A lone arginine on a strand stands out at this site, where the other target residues all sit in loops. The target is a pentapeptide repeat-containing protein from the moss Ceratodon purpureus, possibly just one domain of it, and the binder is a 115-residue nanobody. All structures and outcomes here were computed, not measured.

Target: MCNFSNDMTNLKGKTLSSALMSDAKFDGADMTAVIMSKAYAVGASFKGTIFRNAVVDRVAFDKSDMRGVQFISTVLISGSTFEGANLEGASFEEALIGYVDIQKLCRNATLPEESRIDLACKP

Starting nanobody: QVQLQESGGGLVQAGGSLRLSCAASGSVSTDPMNTWYRQAPGKQREWVATMSYKGRADYASSVEGRFTLSRDNAKNTVYLQMNSLKPEDTAVYYCNLVDLRGSYWGQGTQVTVSS

Structure prediction before any mutation:
Amino acid sequence: MCNFSNDMTNLKGKTLSSALMSDAKFDGADMTAVIMSKAYAVGASFKGTIFRNAVVDRVAFDKSDMRGVQFISTVLISGSTFEGANLEGASFEEALIGYVDIQKLCRNATLPEESRIDLACKP
Amino acid sequence: QVQLQESGGGLVQAGGSLRLSCAASGSVSTDPMNTWYRQAPGKQREWVATMSYKGRADYASSVEGRFTLSRDNAKNTVYLQMNSLKPEDTAVYYCNLVDLRGSYWGQGTQVTVSS
Repeated sequence: MCNFSNDMTNLKGKTLSSALMSDAKFDGADMTAVIMSKAYAVGASFKGTIFRNAVVDRVAFDKSDMRGVQFISTVLISGSTFEGANLEGASFEEALIGYVDIQKLCRNATLPEESRIDLACKP
Repeated sequence: QVQLQESGGGLVQAGGSLRLSCAASGSVSTDPMNTWYRQAPGKQREWVATMSYKGRADYASSVEGRFTLSRDNAKNTVYLQMNSLKPEDTAVYYCNLVDLRGSYWGQGTQVTVSS
């Protein structure tokens, strides 16, 4: 298991399953095609991070700073959490997300209107 | 519930081409994400290419421009066209399918590139 307390900018294609990422900084990182299943990312920073074509299931993103994060064409299957995460500017276009995960995201007040439309959030 | 079968591997001289196939059977979703990985002896598994369910492909820098990912949804089959092969491309190639139910792996197909 790698220590992610250091700033890392290119993680394209990496396998980070079960990684301990609490409070780590990944701002602007290219995480295209990353597998992060079961990662613990509470309080981490993903400002502007690119998760294109990534697998991000069962990840704890609680309290993370995700402003401008791109989950474009990303698989977000059940078990991921976003309680207290800052999702201002976050993108979910073409993401493949299960119903339960959609409901968790829709309850986050910082989720932008464009993403609410993409996720088909209900009032 | 999903079974993946890779084919098309083999021995080829440097500069040659191969086309790998990954055929899915069973309860295949209409919305899969398809990925190829490879693993050479003594090395960590390496990501090669991923195609989203919308057909948008991304490639590792080591193969970009030489490898092309395509998908035939009617046959539930993903192809990896590998051109300008180098000895460094020698590895077992694994296909992976991810959908809302989970992640599924094939058994792998050997690609050997001789110089």

Numbering runs sequentially along each chain, with no antibody scheme. In the starting model, the binder's CDR1 touched target N53 and V75, while CDR2 reached T32, N53, E94 and L96. CDR3 lay against target V55, V75, L96 and I97, and framework W47 covered target K12, G13 and A33. Each variant was built on the incumbent, the best design up to that point, and compared with it.

As far as binding goes, M33→I in CDR1 was predicted to be highly detrimental. Methionine had rested against target N53 and V75, whereas the isoleucine variant could not be placed reliably. Isoleucine branches right next to the backbone, which may fit poorly here.

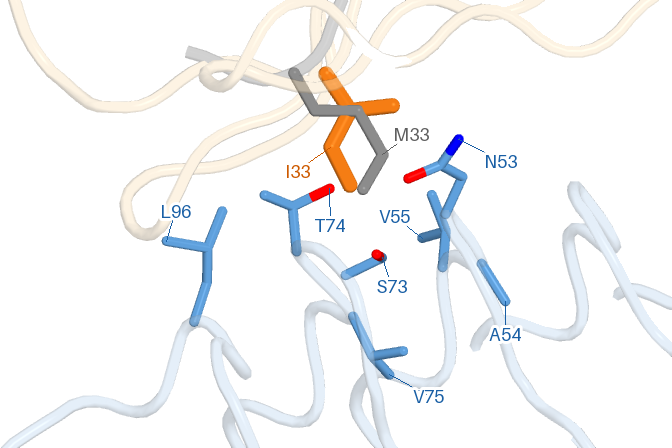
M33→I beside target N53, T74 and V75, with the old side chain gray, the new one orange and target residues blue. In every panel, a dashed line is a polar contact in that particular model; the text follows the consensus of the predictions, so the two can differ.

L100→W in CDR3 weakened predicted binding. Leucine had lain against the hydrophobic target pair L96 and I97. With tryptophan no dependable complex emerged, perhaps because its rigid rings were too bulky.

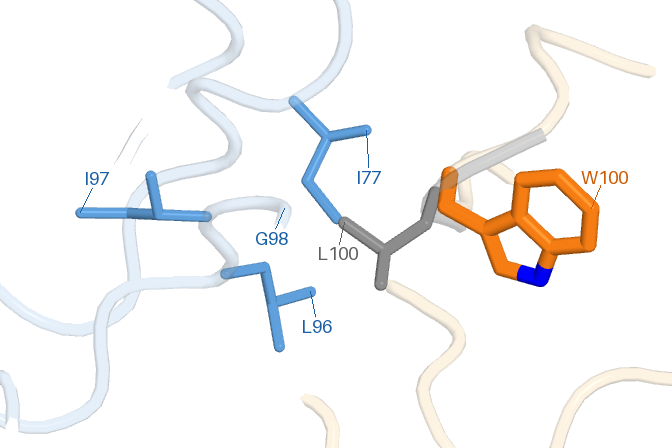
L100→W near target I77, L96, I97 and G98.

The Y53→N variant in CDR2, modelled with the target, was seemingly no different as a binder. Tyrosine had touched target E94 and L96 and hydrogen-bonded to the E94 backbone. Asparagine instead hydrogen-bonded to target T74, apparently an even trade. The starting design remained the incumbent.

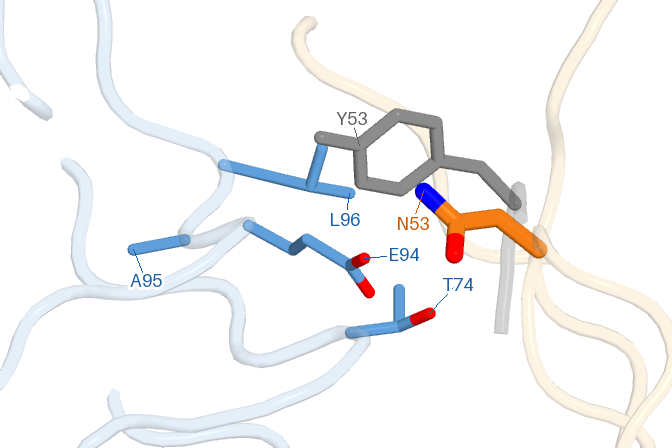
Y53→N near target T74, E94, A95 and L96.

For predicted binding, M33→L + A57→T was beneficial, and this variant became the incumbent. In CDR1, leucine kept the contact with target N53 and swapped V75 for T74. In CDR2, threonine grazed target R52, where alanine had made no lasting contact. Binder K54 gained a salt bridge to target E94, and binder Y53 moved its hydrogen bonding from E94 to T74, while framework R45 lost its bond to target T15. Neither replacement was tried alone, so neither can claim the gain.

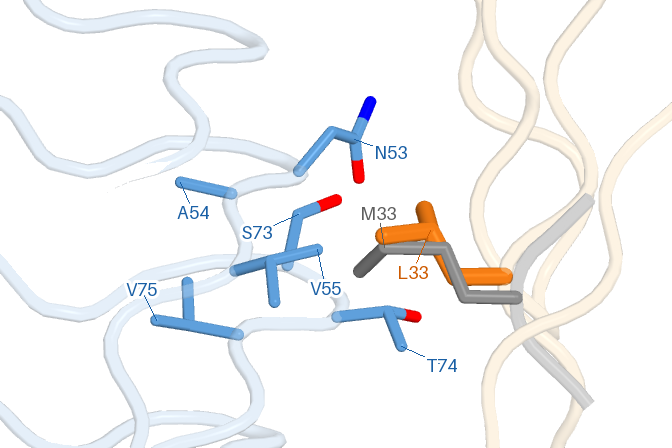
M33→L, one of the paired replacements, near target N53, A54, T74 and V75.

D31→R in CDR1 strengthened predicted binding and was carried forward. Aspartate had only brushed target T74 and L96. Arginine lay along L96 and hydrogen-bonded to the backbone of target A95, and binder R56 gained a bond to target S73. Longer reach probably helped, as might a positive charge in the vicinity of target E94.

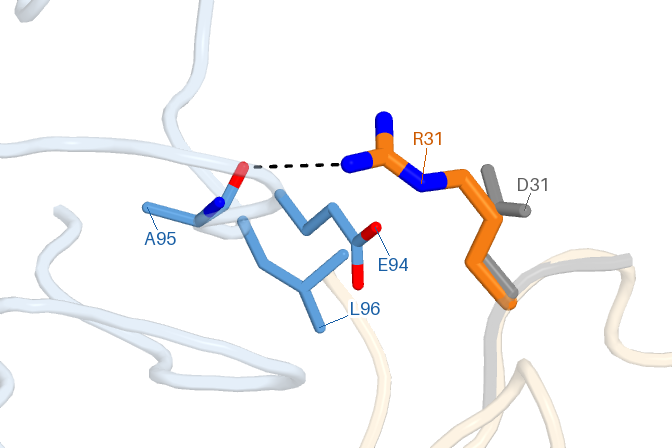
D31→R beside target E94, A95 and L96.

The modelled P32→Y variant, also in CDR1, appeared to be a stronger binder and took over as incumbent. Proline had skimmed target T74, and tyrosine only skimmed T74 and L96. Binder L33 gained target A54, but the hydrogen bonds from binder Y53 to T74 and R56 to S73 disappeared, as did binder V98's contact with target L76. The contacts do not explain the gain, although removing proline may have let the loop settle differently.

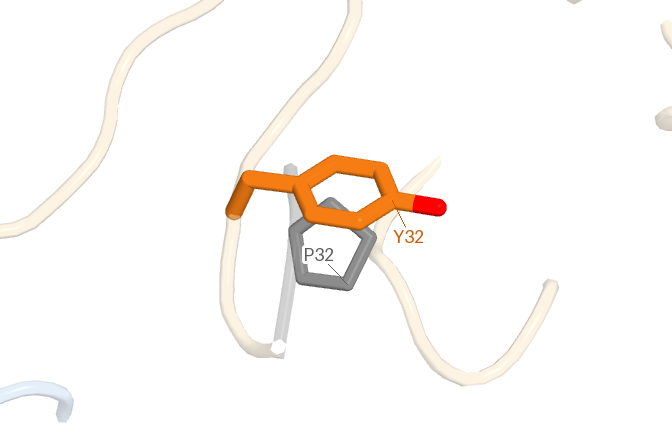
P32→Y, with no target residue near enough to be drawn.

In terms of binding, S52→R in CDR2 was computed to be severely detrimental. Serine had sat lightly against target N53, S73 and T74, and the arginine variant found no trustworthy placement. There was probably too little room for a long, charged side chain.

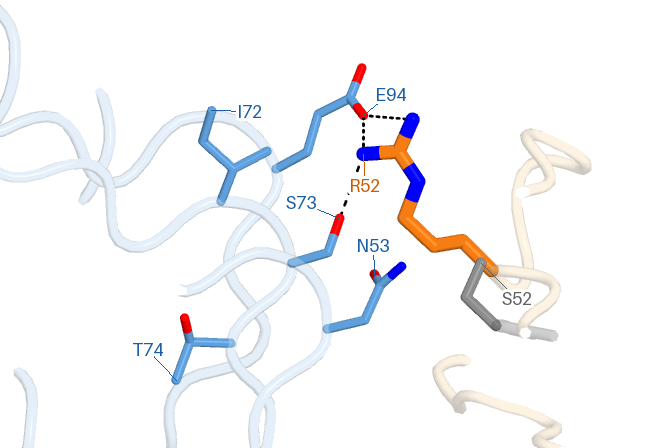
Binder S52→R among target N53, I72, S73, T74 and E94.

R31→I sharply weakened predicted binding. Isoleucine touched target L96 just as arginine had, but binder L33 slid from target A54 and T74 to V75, and binder Y53 also left T74. Binder R56 ended up against target R52, bringing positive charges together. A hydrophobic contact with L96 was apparently not enough to hold the arrangement.

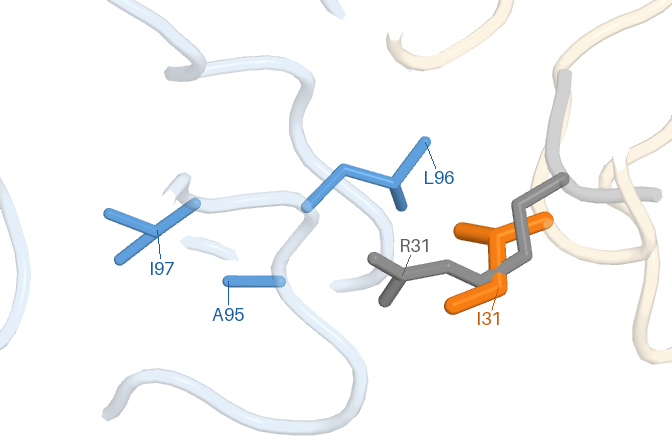
R31→I beside target A95, L96 and I97.

The R31→W variant looked like a weaker binder in the model. Beyond arginine's contact with target L96, tryptophan reached S73, T74 and V75 and hydrogen-bonded to the E94 backbone. However, binder L33 and Y53 both lost target T74, L33 lost A54, and binder R56 again approached target R52. The large ring may have won its contacts at its neighbours' expense.

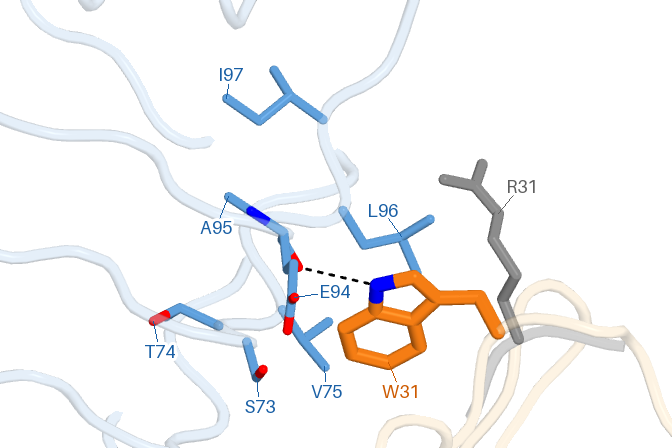
R31→W among target S73, T74, V75, E94 and L96.

Where binding is concerned, T50→Y in CDR2 was predicted to be very detrimental. Threonine had made only glancing contact with target A33 and N53, and tyrosine left the complex without a credible arrangement. Light contact evidently need not mean spare room for a ring.

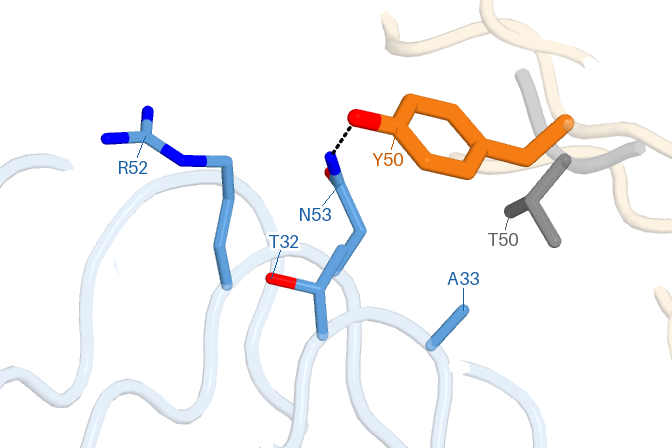
T50→Y near target T32, A33, R52 and N53.

L33→S weakened computed binding. Leucine had nestled against target N53, A54 and T74, whereas serine held no consistent contact. The salt bridge from binder K54 to target E94 also went, and binder R56 neared target R52. Serine was probably too small and polar to fill the space.

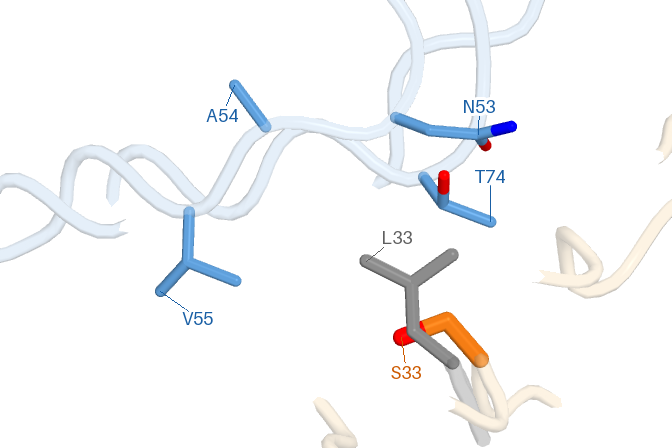
L33→S near target N53, A54, V55 and T74.

The modelled R31→I + Y32→P variant was seemingly a much weaker binder. Arginine's contact with target L96 and tyrosine's faint ones with T74 and L96 vanished, and neither replacement engaged the target steadily. Binder K54 lost its salt bridge, and binder R56 sat close to target R52. R31→I had already fared badly alone, so this says little about restoring the proline.

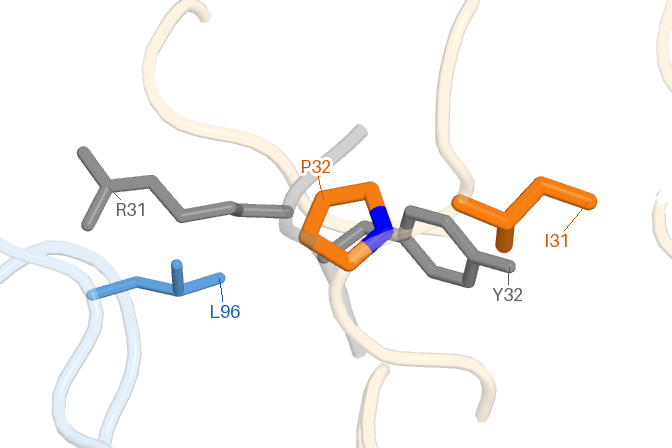
R31→I + Y32→P near target L96, with the old binder laid onto the new pose.

As for binding, K54→N + D58→K in CDR2 was predicted to be strongly detrimental. Binder K54 had formed a salt bridge with target E94. Binder D58 had formed another with target R52, besides touching T32 and hydrogen-bonding to N53. The variant could not be positioned with any certainty. Losing both charge pairs and facing R52 with a lysine is a plausible cause, but the two replacements cannot be separated.

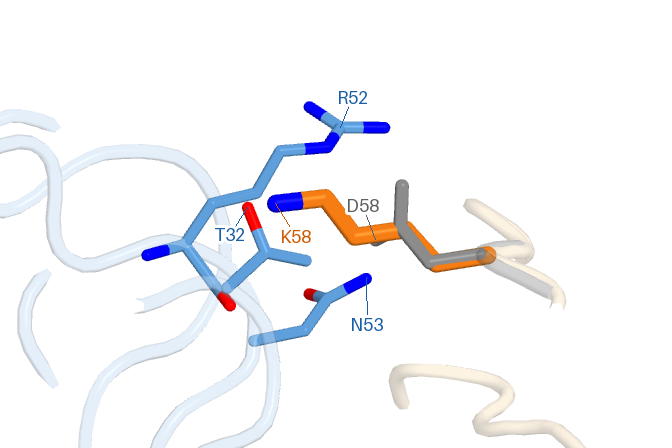
D58→K near target T32, R52 and N53, with the variant laid onto the earlier design's pose.

R31→V reduced predicted binding. Valine made no lasting contact, probably being too short to follow arginine to target L96. Binder Y32 leaned onto target I77 and L96, but binder L33 and Y53 left target T74, as they had with isoleucine or tryptophan alone at this position.

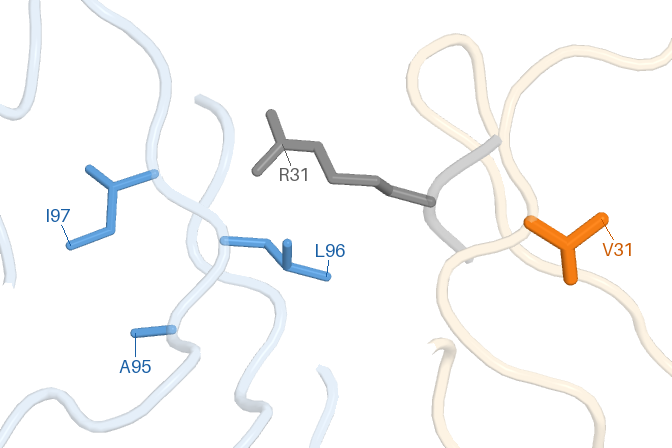
R31→V beside target A95, L96 and I97.

The D99→M variant in CDR3 came out of modelling as a far weaker binder. Aspartate had only grazed target L76 and L96, and methionine made no stable contact, so the direct contacts hardly explain the drop. Binder L33 and Y53 lost target T74 and binder R56 moved against target R52, hinting that the aspartate supported the pose indirectly.

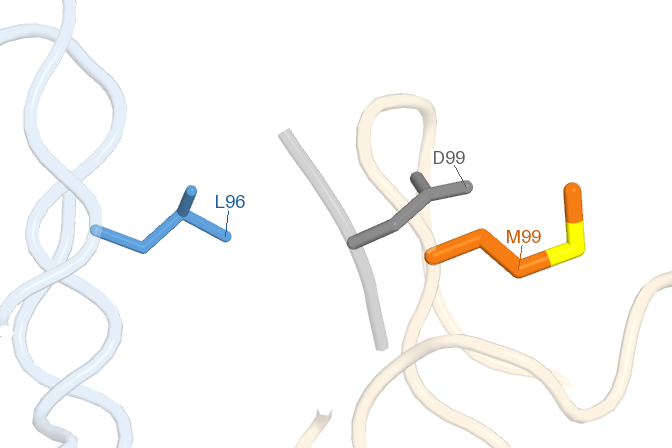
D99→M near target L96.

As far as binding goes, S52→G was predicted to be neutral, and the incumbent stayed. Serine's light contacts with target N53, S73 and T74 gave way to a hydrogen bond from the glycine backbone to N53. Set beside the arginine result, this suggests that small size mattered more than the hydroxyl.

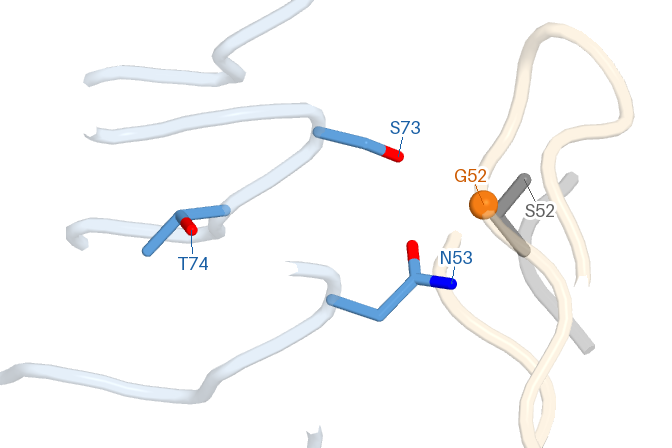
Binder S52→G beside target N53, S73 and T74.

L100→R left predicted binding essentially unchanged and was not carried forward. Arginine kept leucine's contact with target L96 but lost I97. Its flexible hydrocarbon stem could probably stand in for leucine in a way that tryptophan's rings could not.

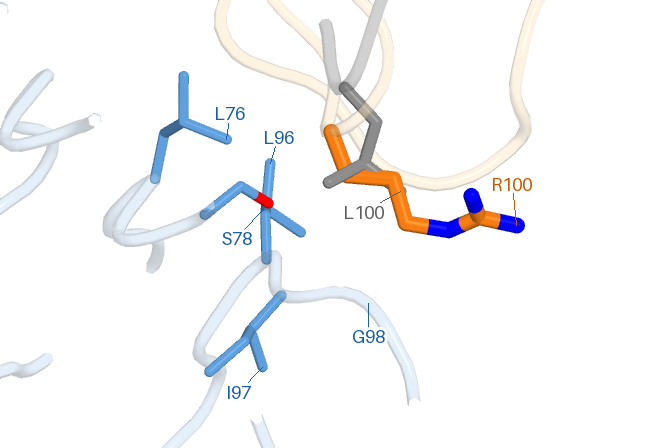
L100→R near target L76, S78, L96, I97 and G98.

The best design overall carried D31→R + P32→Y + M33→L + A57→T. It was predicted to bind far better than the start, with a confidently modelled interface.

Final nanobody: QVQLQESGGGLVQAGGSLRLSCAASGSVSTRYLNTWYRQAPGKQREWVATMSYKGRTDYASSVEGRFTLSRDNAKNTVYLQMNSLKPEDTAVYYCNLVDLRGSYWGQGTQVTVSS

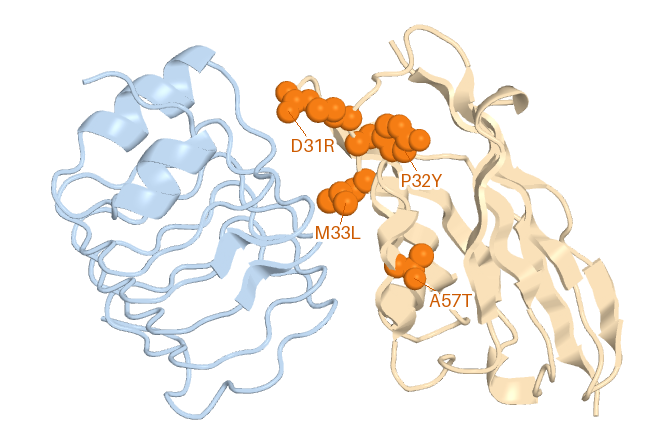
The final complex, with the target pale blue, the binder pale orange and side chains that differ from the start as orange spheres.

For this target, the predictions favor complementary charges in CDR2: binder D58 facing target R52, and binder K54 and R56 facing target E94. Between those charges, they favor leucine at binder position 33 against target N53, A54 and T74, with tyrosine next door at 32. Target L96 is best met by arginine at binder position 31 and a flexible aliphatic stem at 100, either leucine or arginine. Binder Y53 rests on target T74, though asparagine served equally well in the starting design. Binder W47 and V98 complete the interface, against target K12, G13 and A33 and against V55 respectively, but were never varied.

The predictions argue against bulk at binder positions 50 and 52, tryptophan at 100, isoleucine or serine at 33, and hydrophobic substitutes for R31 or D99. They also disfavor removing the CDR2 charge pairs together. Even where a replacement adds contacts of its own, the warning signs are binder L33 and Y53 slipping off target T74 and binder R56 bringing its charge close to target R52.